# Mutating a minibinder against a putative nucleotidyltransferase

The target, a putative nucleotidyltransferase from Bacillota: MVNNLDERIVLRIREIGQLYPIERIVLFGSRARGDHRPTSDIDLAIFPLPGLNSRGHMISDLDELNTLLKIDTLIINRGVEPKIIDNILKEGVTLYERAGDKTP

The starting 90-residue binder: QRPLSELAEEYLQLFRDKAERLIERYFRRDGGSERDFRLFEQKLEQAARNLRRELEQQGNGRSYQGSVMELFRRFLRAFREERRRRRRRQ

The predicted pose of the binder on its target:
């Protein structure tokens, strides 16, 4: 489903994932489900690692992607309902994941 | 065939919305005046209006997204250059 996003945008999202303490970035919402309009927002779930203190810088980098589309970020923490997290992980498209050697 | 599609209208609105956020953030953070803010908004609206008119004359063009993205890239480059100039002066 990367076809829903320009490959250069996806590459930049992955670069941002590397720059910050981020475990995973997951595309969710209408673009992940495939019922989006061309102008629909880009909904990103950010699964942080300990030490993510520069959230403003990260969000600014995401907002300056070369796209007109609005970037909506949801930072996953203890305040997010588990049902929402479950839906994101079931329906989402992982764009970035840090721990490549971990195999279940 | 000749009218601007709803999709092209949505891209133009997205351009306006994102450019307005960038204008507000840069000038508030970098100390821009309200007059400068209004001037850039006025230039933004004129650029979008001119692009709209060009797209209407092309009729059923399939590159609405590409044309609006090119306008946005030029606008963003101009804003980054202006931000750099203002920081140099301050």

The site comprised two target loops, R37–T39 and L65–L69, and a helical stretch bearing S60, D63 and E64. It offered nonpolar surface, charged side chains and exposed backbone, which the starting binder met with helices 1 and 3. All structures were computer models, and all binding effects were predicted from them rather than measured.

## L14Q

L14, in binder helix 1, rested against target T39. All told, the L14Q variant was predicted to bind far more weakly than the starting design. It could not be placed reliably on the target. A polar amide probably suited this position poorly, since burying it costs hydrogen bonds to water. The starting design remained the current lead.

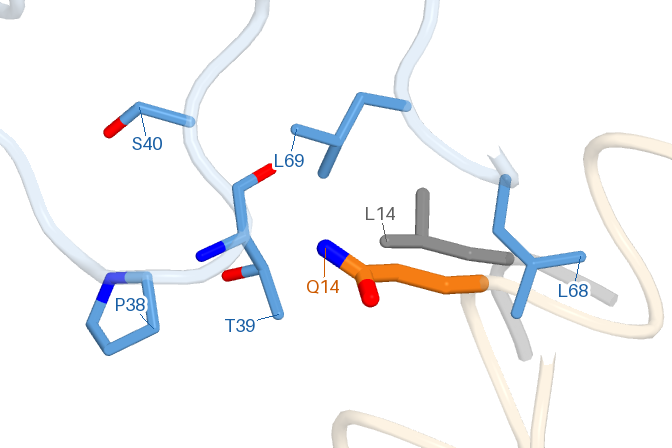
L14Q near target T39, L68 and L69, with the old side chain gray, the new one orange and target residues blue. These views use one predicted model apiece and draw its polar contacts as dashes; the text counts only contacts that most of the models share.

## E10Q/L76M/R80H

E10 formed a salt bridge with target R37 and hydrogen-bonded to target T39. In helix 3, R80 paired with target E64, while L76 made no lasting contact. The variant was expected to associate about as readily as the current lead and was not kept. Q10 preserved the hydrogen bond, but both salt bridges disappeared. Either they contributed little or new contacts compensated, such as a hydrogen bond from binder R73 to target N66.

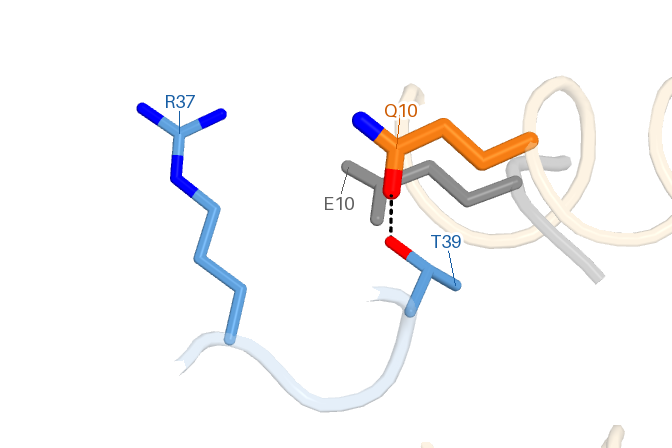
E10Q beside target R37 and T39.

## F72L

F72, in helix 3, lay against target L68. The computed verdict on F72L was neutral, and the lead stood. Leucine touched target T67 and L68, suggesting that a smaller nonpolar side chain could stand in for the ring.

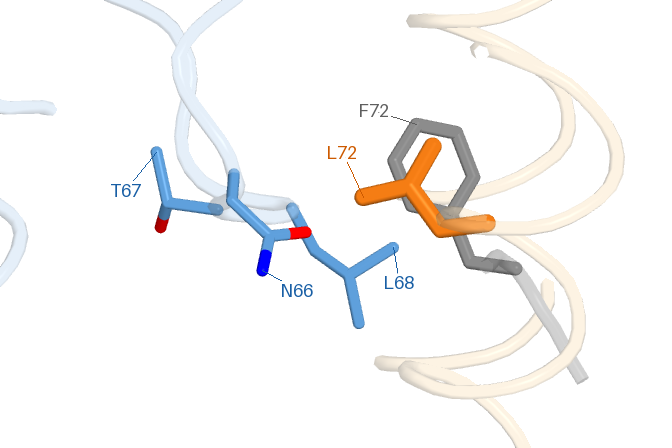
F72L with target N66, T67 and L68.

## L76P

L76 had no persistent partner on the target. With L76P in place, the binder appeared in the model to match the current lead, which was retained. P76 also made no contact. Proline usually disrupts helices, so this tolerance was weak evidence that the fold would be unharmed.

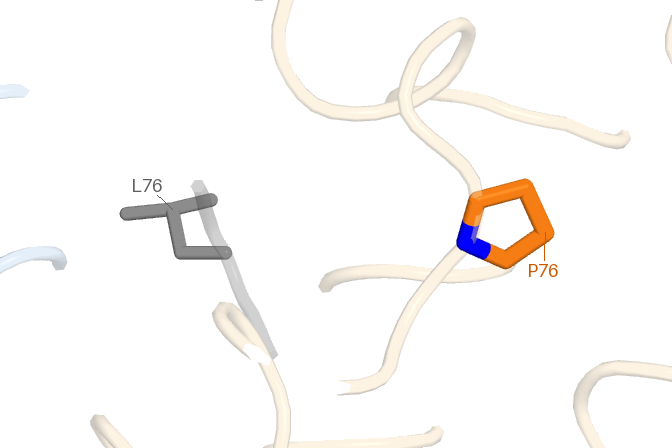
L76P, with no target residue close enough to draw.

## F72Y

This mutation added a hydroxyl to the ring that touched target L68. Overall, the variant was predicted to bind much more strongly, and it became the current lead. The binder shifted, and its Y72, V68 and M69 lost contact with target L68. Helix 2 engaged, placing K43 against target E64 and Q46 against target N66, while binder K18 added a hydrogen bond to the backbone of target L65. Because tyrosine made no steady contact itself, the benefit probably came from repositioning, which leucine had not produced.

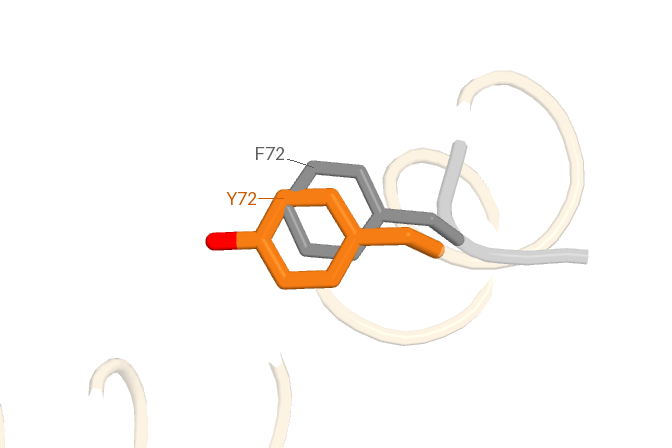
F72Y, with no target residue within drawing range.

## N60H/S63D/E82R

None of these helix 3 residues had a steady target contact. The variant was modelled as associating about as readily as the current lead and was set aside. The replacements also stayed clear of the target, although binder Y26 gained a hydrogen bond to target E64.

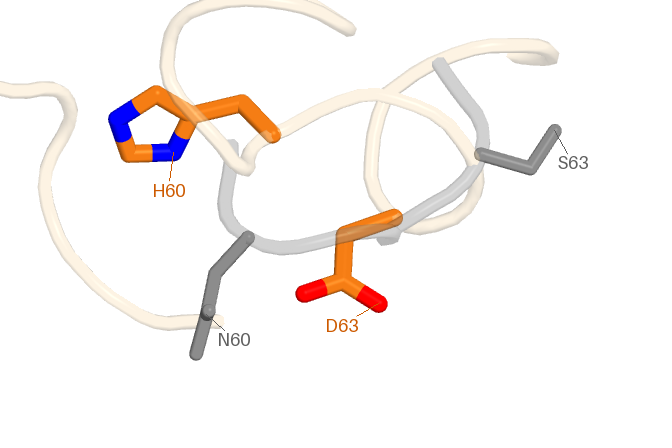
Binder mutations N60H and S63D, with no target residue near enough to show.

## R2N/S63D/S67V

Binder R2, in the opening loop, and S63 and S67, in helix 3, lay outside the interface. The prediction was again neutral, leaving the lead unchanged. Contacts were unaltered, which probably explained the tolerance.

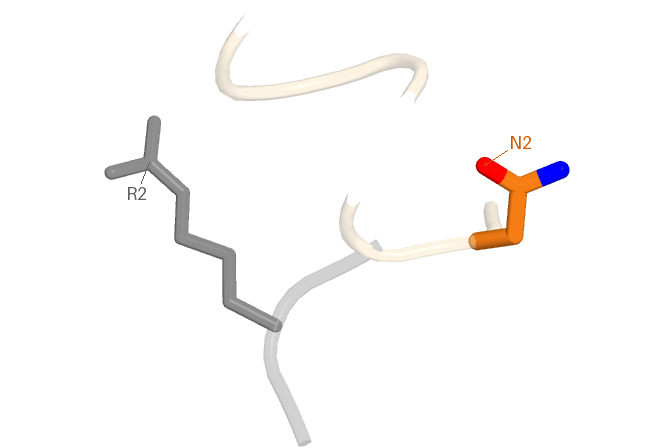
R2N, with no target residue in range.

## R2Q/L7F/R21K

In helix 1, L7 touched target P38, and R21 lay against target D63 in a salt bridge. R2 had no partner. With these mutations, the binder was expected to fall far short of the current lead, and they were discarded. F7 still touched target P38, but K21 lost target D63, and binder K18 lost its bond to the target L65 backbone. Lysine may have lacked arginine's reach and broad bonding surface, though the bulkier F7 could also have contributed.

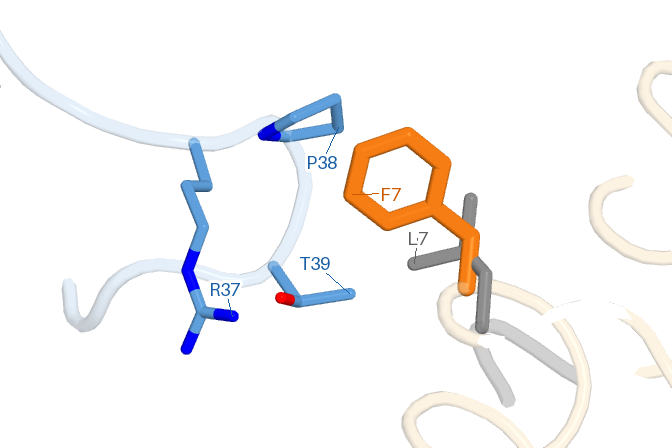
L7F beside target R37, P38 and T39.

## F27A/L55F/Q65E

Binder F27 in a loop, L55 in helix 2 and Q65 in helix 3 all lacked steady target contacts. Taken together, the mutations were predicted to strengthen binding, and the variant became the current lead. The new residues stayed off the target, but binder Y11 reached target L68, L14 reached target L69, and Y26 hydrogen-bonded to target E64. Altered packing within the binder may have seated helix 1 better, though no single mutation could be credited.

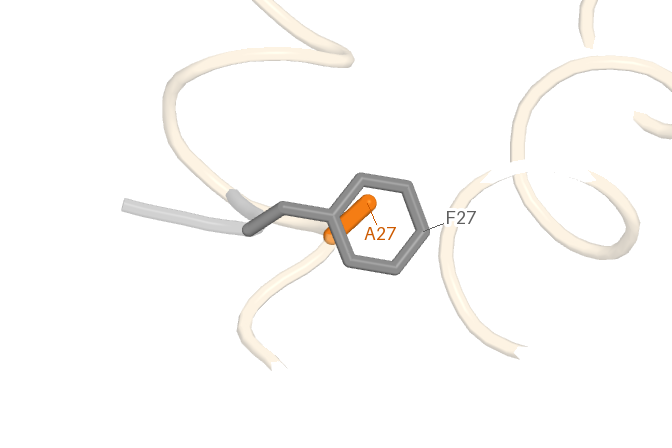
F27A, with no target residue close enough to appear.

## Y11N/Y26H/K43N

Y11 covered target T39 and L68, while Y26 and K43 both met target E64. The variant was predicted to associate far less readily than the current lead and was dropped. N11 only grazed target L68, H26 and N43 lost their partner, and the binder moved. Shortening side chains at both patches probably removed too much support, but their separate effects were unresolved.

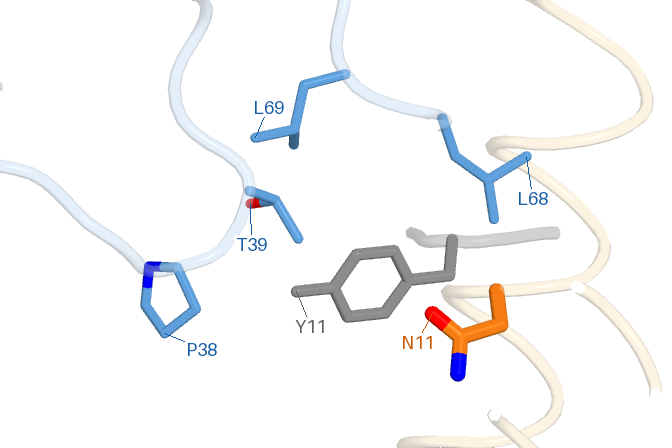
Y11N with target P38, T39, L68 and L69.

## A8G

A8 sat in helix 1 without engaging the target. The modelled result was neutral, and alanine was retained. Glycine made no contact either, and binder L14 slipped off target L69, suggesting that this contact alone was dispensable.

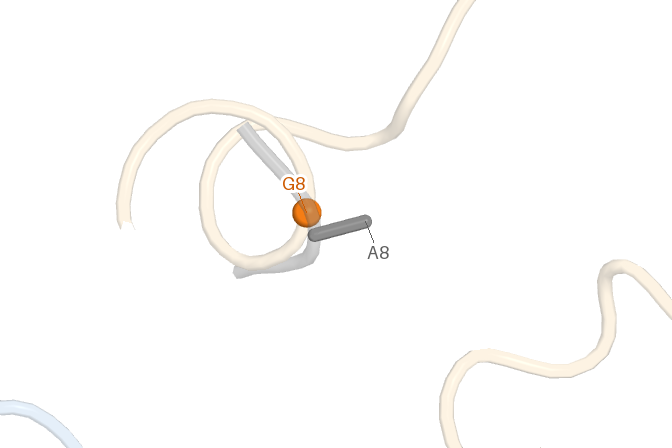
A8G, with no target residue near enough to draw.

## E24R/M69L/R73Q

In the current lead, E24 of helix 1 and M69 and R73 of helix 3 had no lasting target contacts. With these replacements, the binder was computed to underperform the lead by a wide margin, and they were rejected. The pose changed: binder L69 touched target T67 and L68, and Q73 hydrogen-bonded to target N66. Meanwhile, binder L14, F15 and K18 lost contacts with the same target loop. Helix 3 seemed to have engaged at the expense of helix 1.

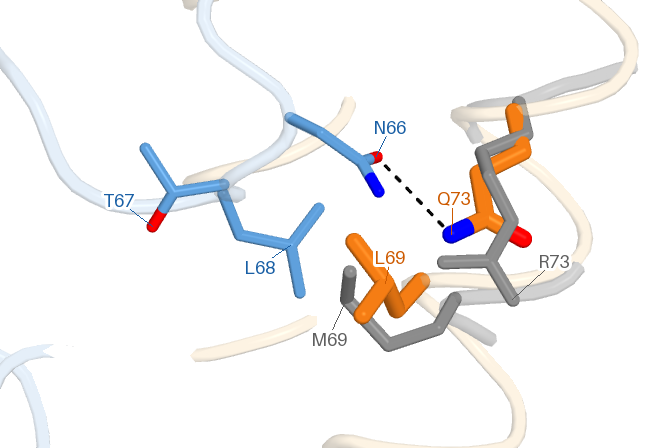
Binder mutations M69L and R73Q near target N66, T67 and L68.

## F37E

F37, in helix 2, made no steady contact with the target. In all, the F37E variant was predicted to bind much more weakly and was not adopted. E37 made none either, yet the binder shifted. Its V68 and M69 returned to the target as Y11, L14 and K18 lost contacts. The phenylalanine may have supported the helical bundle in a way that a charged side chain could not.

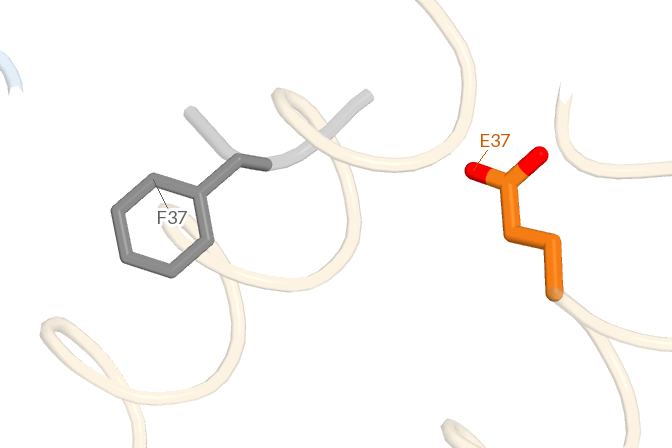
Binder mutation F37E, with no target residue in drawing range.

## M69L

Binder M69, off the interface in the current lead, was now changed alone. The variant was expected to associate about as readily as the lead and was not carried forward. Leucine stayed off the target. The earlier loss with E24R/M69L/R73Q therefore seemed to require at least one of the other mutations.

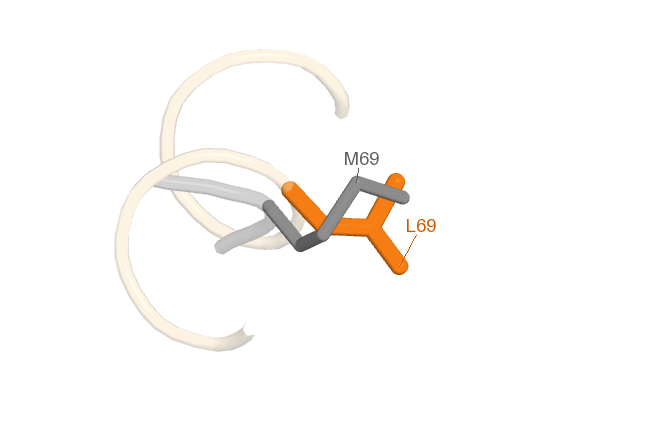
Binder mutation M69L, with no target residue close enough to show.

## L22I/Y26R/R53Q

L22 and Y26 of helix 1 both lay against target E64, with Y26 also hydrogen-bonding to it. R53 in helix 2 had no partner. The predicted verdict was a large loss, so the lead stood. I22 kept its contact and R26 formed a salt bridge with target E64, but the binder shifted, pulling Y11 off target L68 and L14 off target L68 and L69. The charge pair apparently could not offset the lost nonpolar packing.

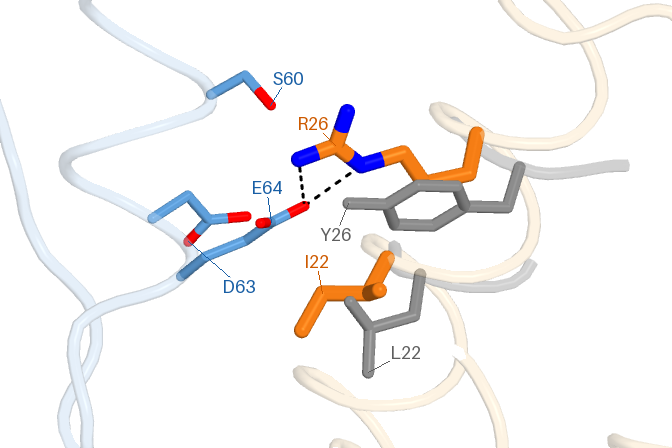
Y26R and L22I near target S60, D63 and E64.

## Q1N/L22I/Y26R

The same two neighbours of target E64 were mutated, now alongside Q1, a noncontacting residue at the binder's tip. With this set in place, the model put the binder far behind the current lead, which was kept. The salt bridge, the shift and the lost leucine contacts all recurred. This implicated the shared L22I/Y26R pair, without distinguishing isoleucine's branched shape from the loss of the tyrosine ring.

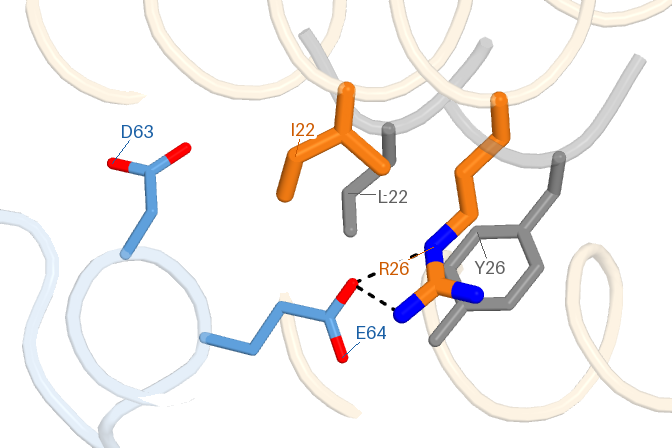
Y26R and L22I beside target D63 and E64.

## The resulting design

The best design carried F27A/L55F/Q65E/F72Y: QRPLSELAEEYLQLFRDKAERLIERYARRDGGSERDFRLFEQKLEQAARNLRREFEQQGNGRSYEGSVMELYRRFLRAFREERRRRRRRQ

Its interface was modelled with confidence, and its predicted binding was far stronger than that of the starting design, although none of the mutated residues steadily touched the target.

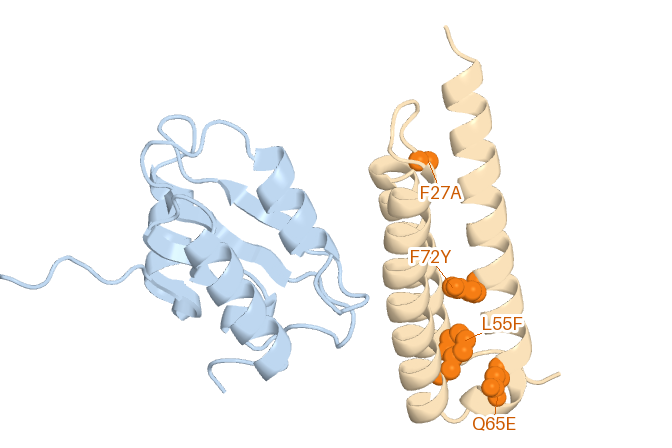
The final complex, with the target pale blue, the binder pale orange and side chains differing from the start as orange spheres.

## What the target wants from a binder

The predictions favored an interface carried by helix 1 and supported by helix 2. Nonpolar or aromatic side chains at binder L7, Y11, L14, F15 and L51 covered target P38, T39, L68 and L69. Binder K18 donated hydrogen bonds to the backbone of target D63, L65 and T67. Long, basic R21 and R25 met the acidic patch at target D63 and E64, with L22, Y26 and K43 resting against target E64. Polar Q46 and N50 met target N66, while the salt bridge from binder E10 to target R37 appeared replaceable, at least in the starting design.

Away from the interface, the predictions favored tyrosine at binder position 72, phenylalanine at 37, and F27A/L55F/Q65E as a set. They argued against a polar residue at 14, shortening 11, 26 and 43 together, and the R2Q/L7F/R21K and L22I/Y26R combinations. New salt bridges or helix 3 contacts were unfavorable trades when helix 1 loosened its hold on the target's leucine-bearing loop.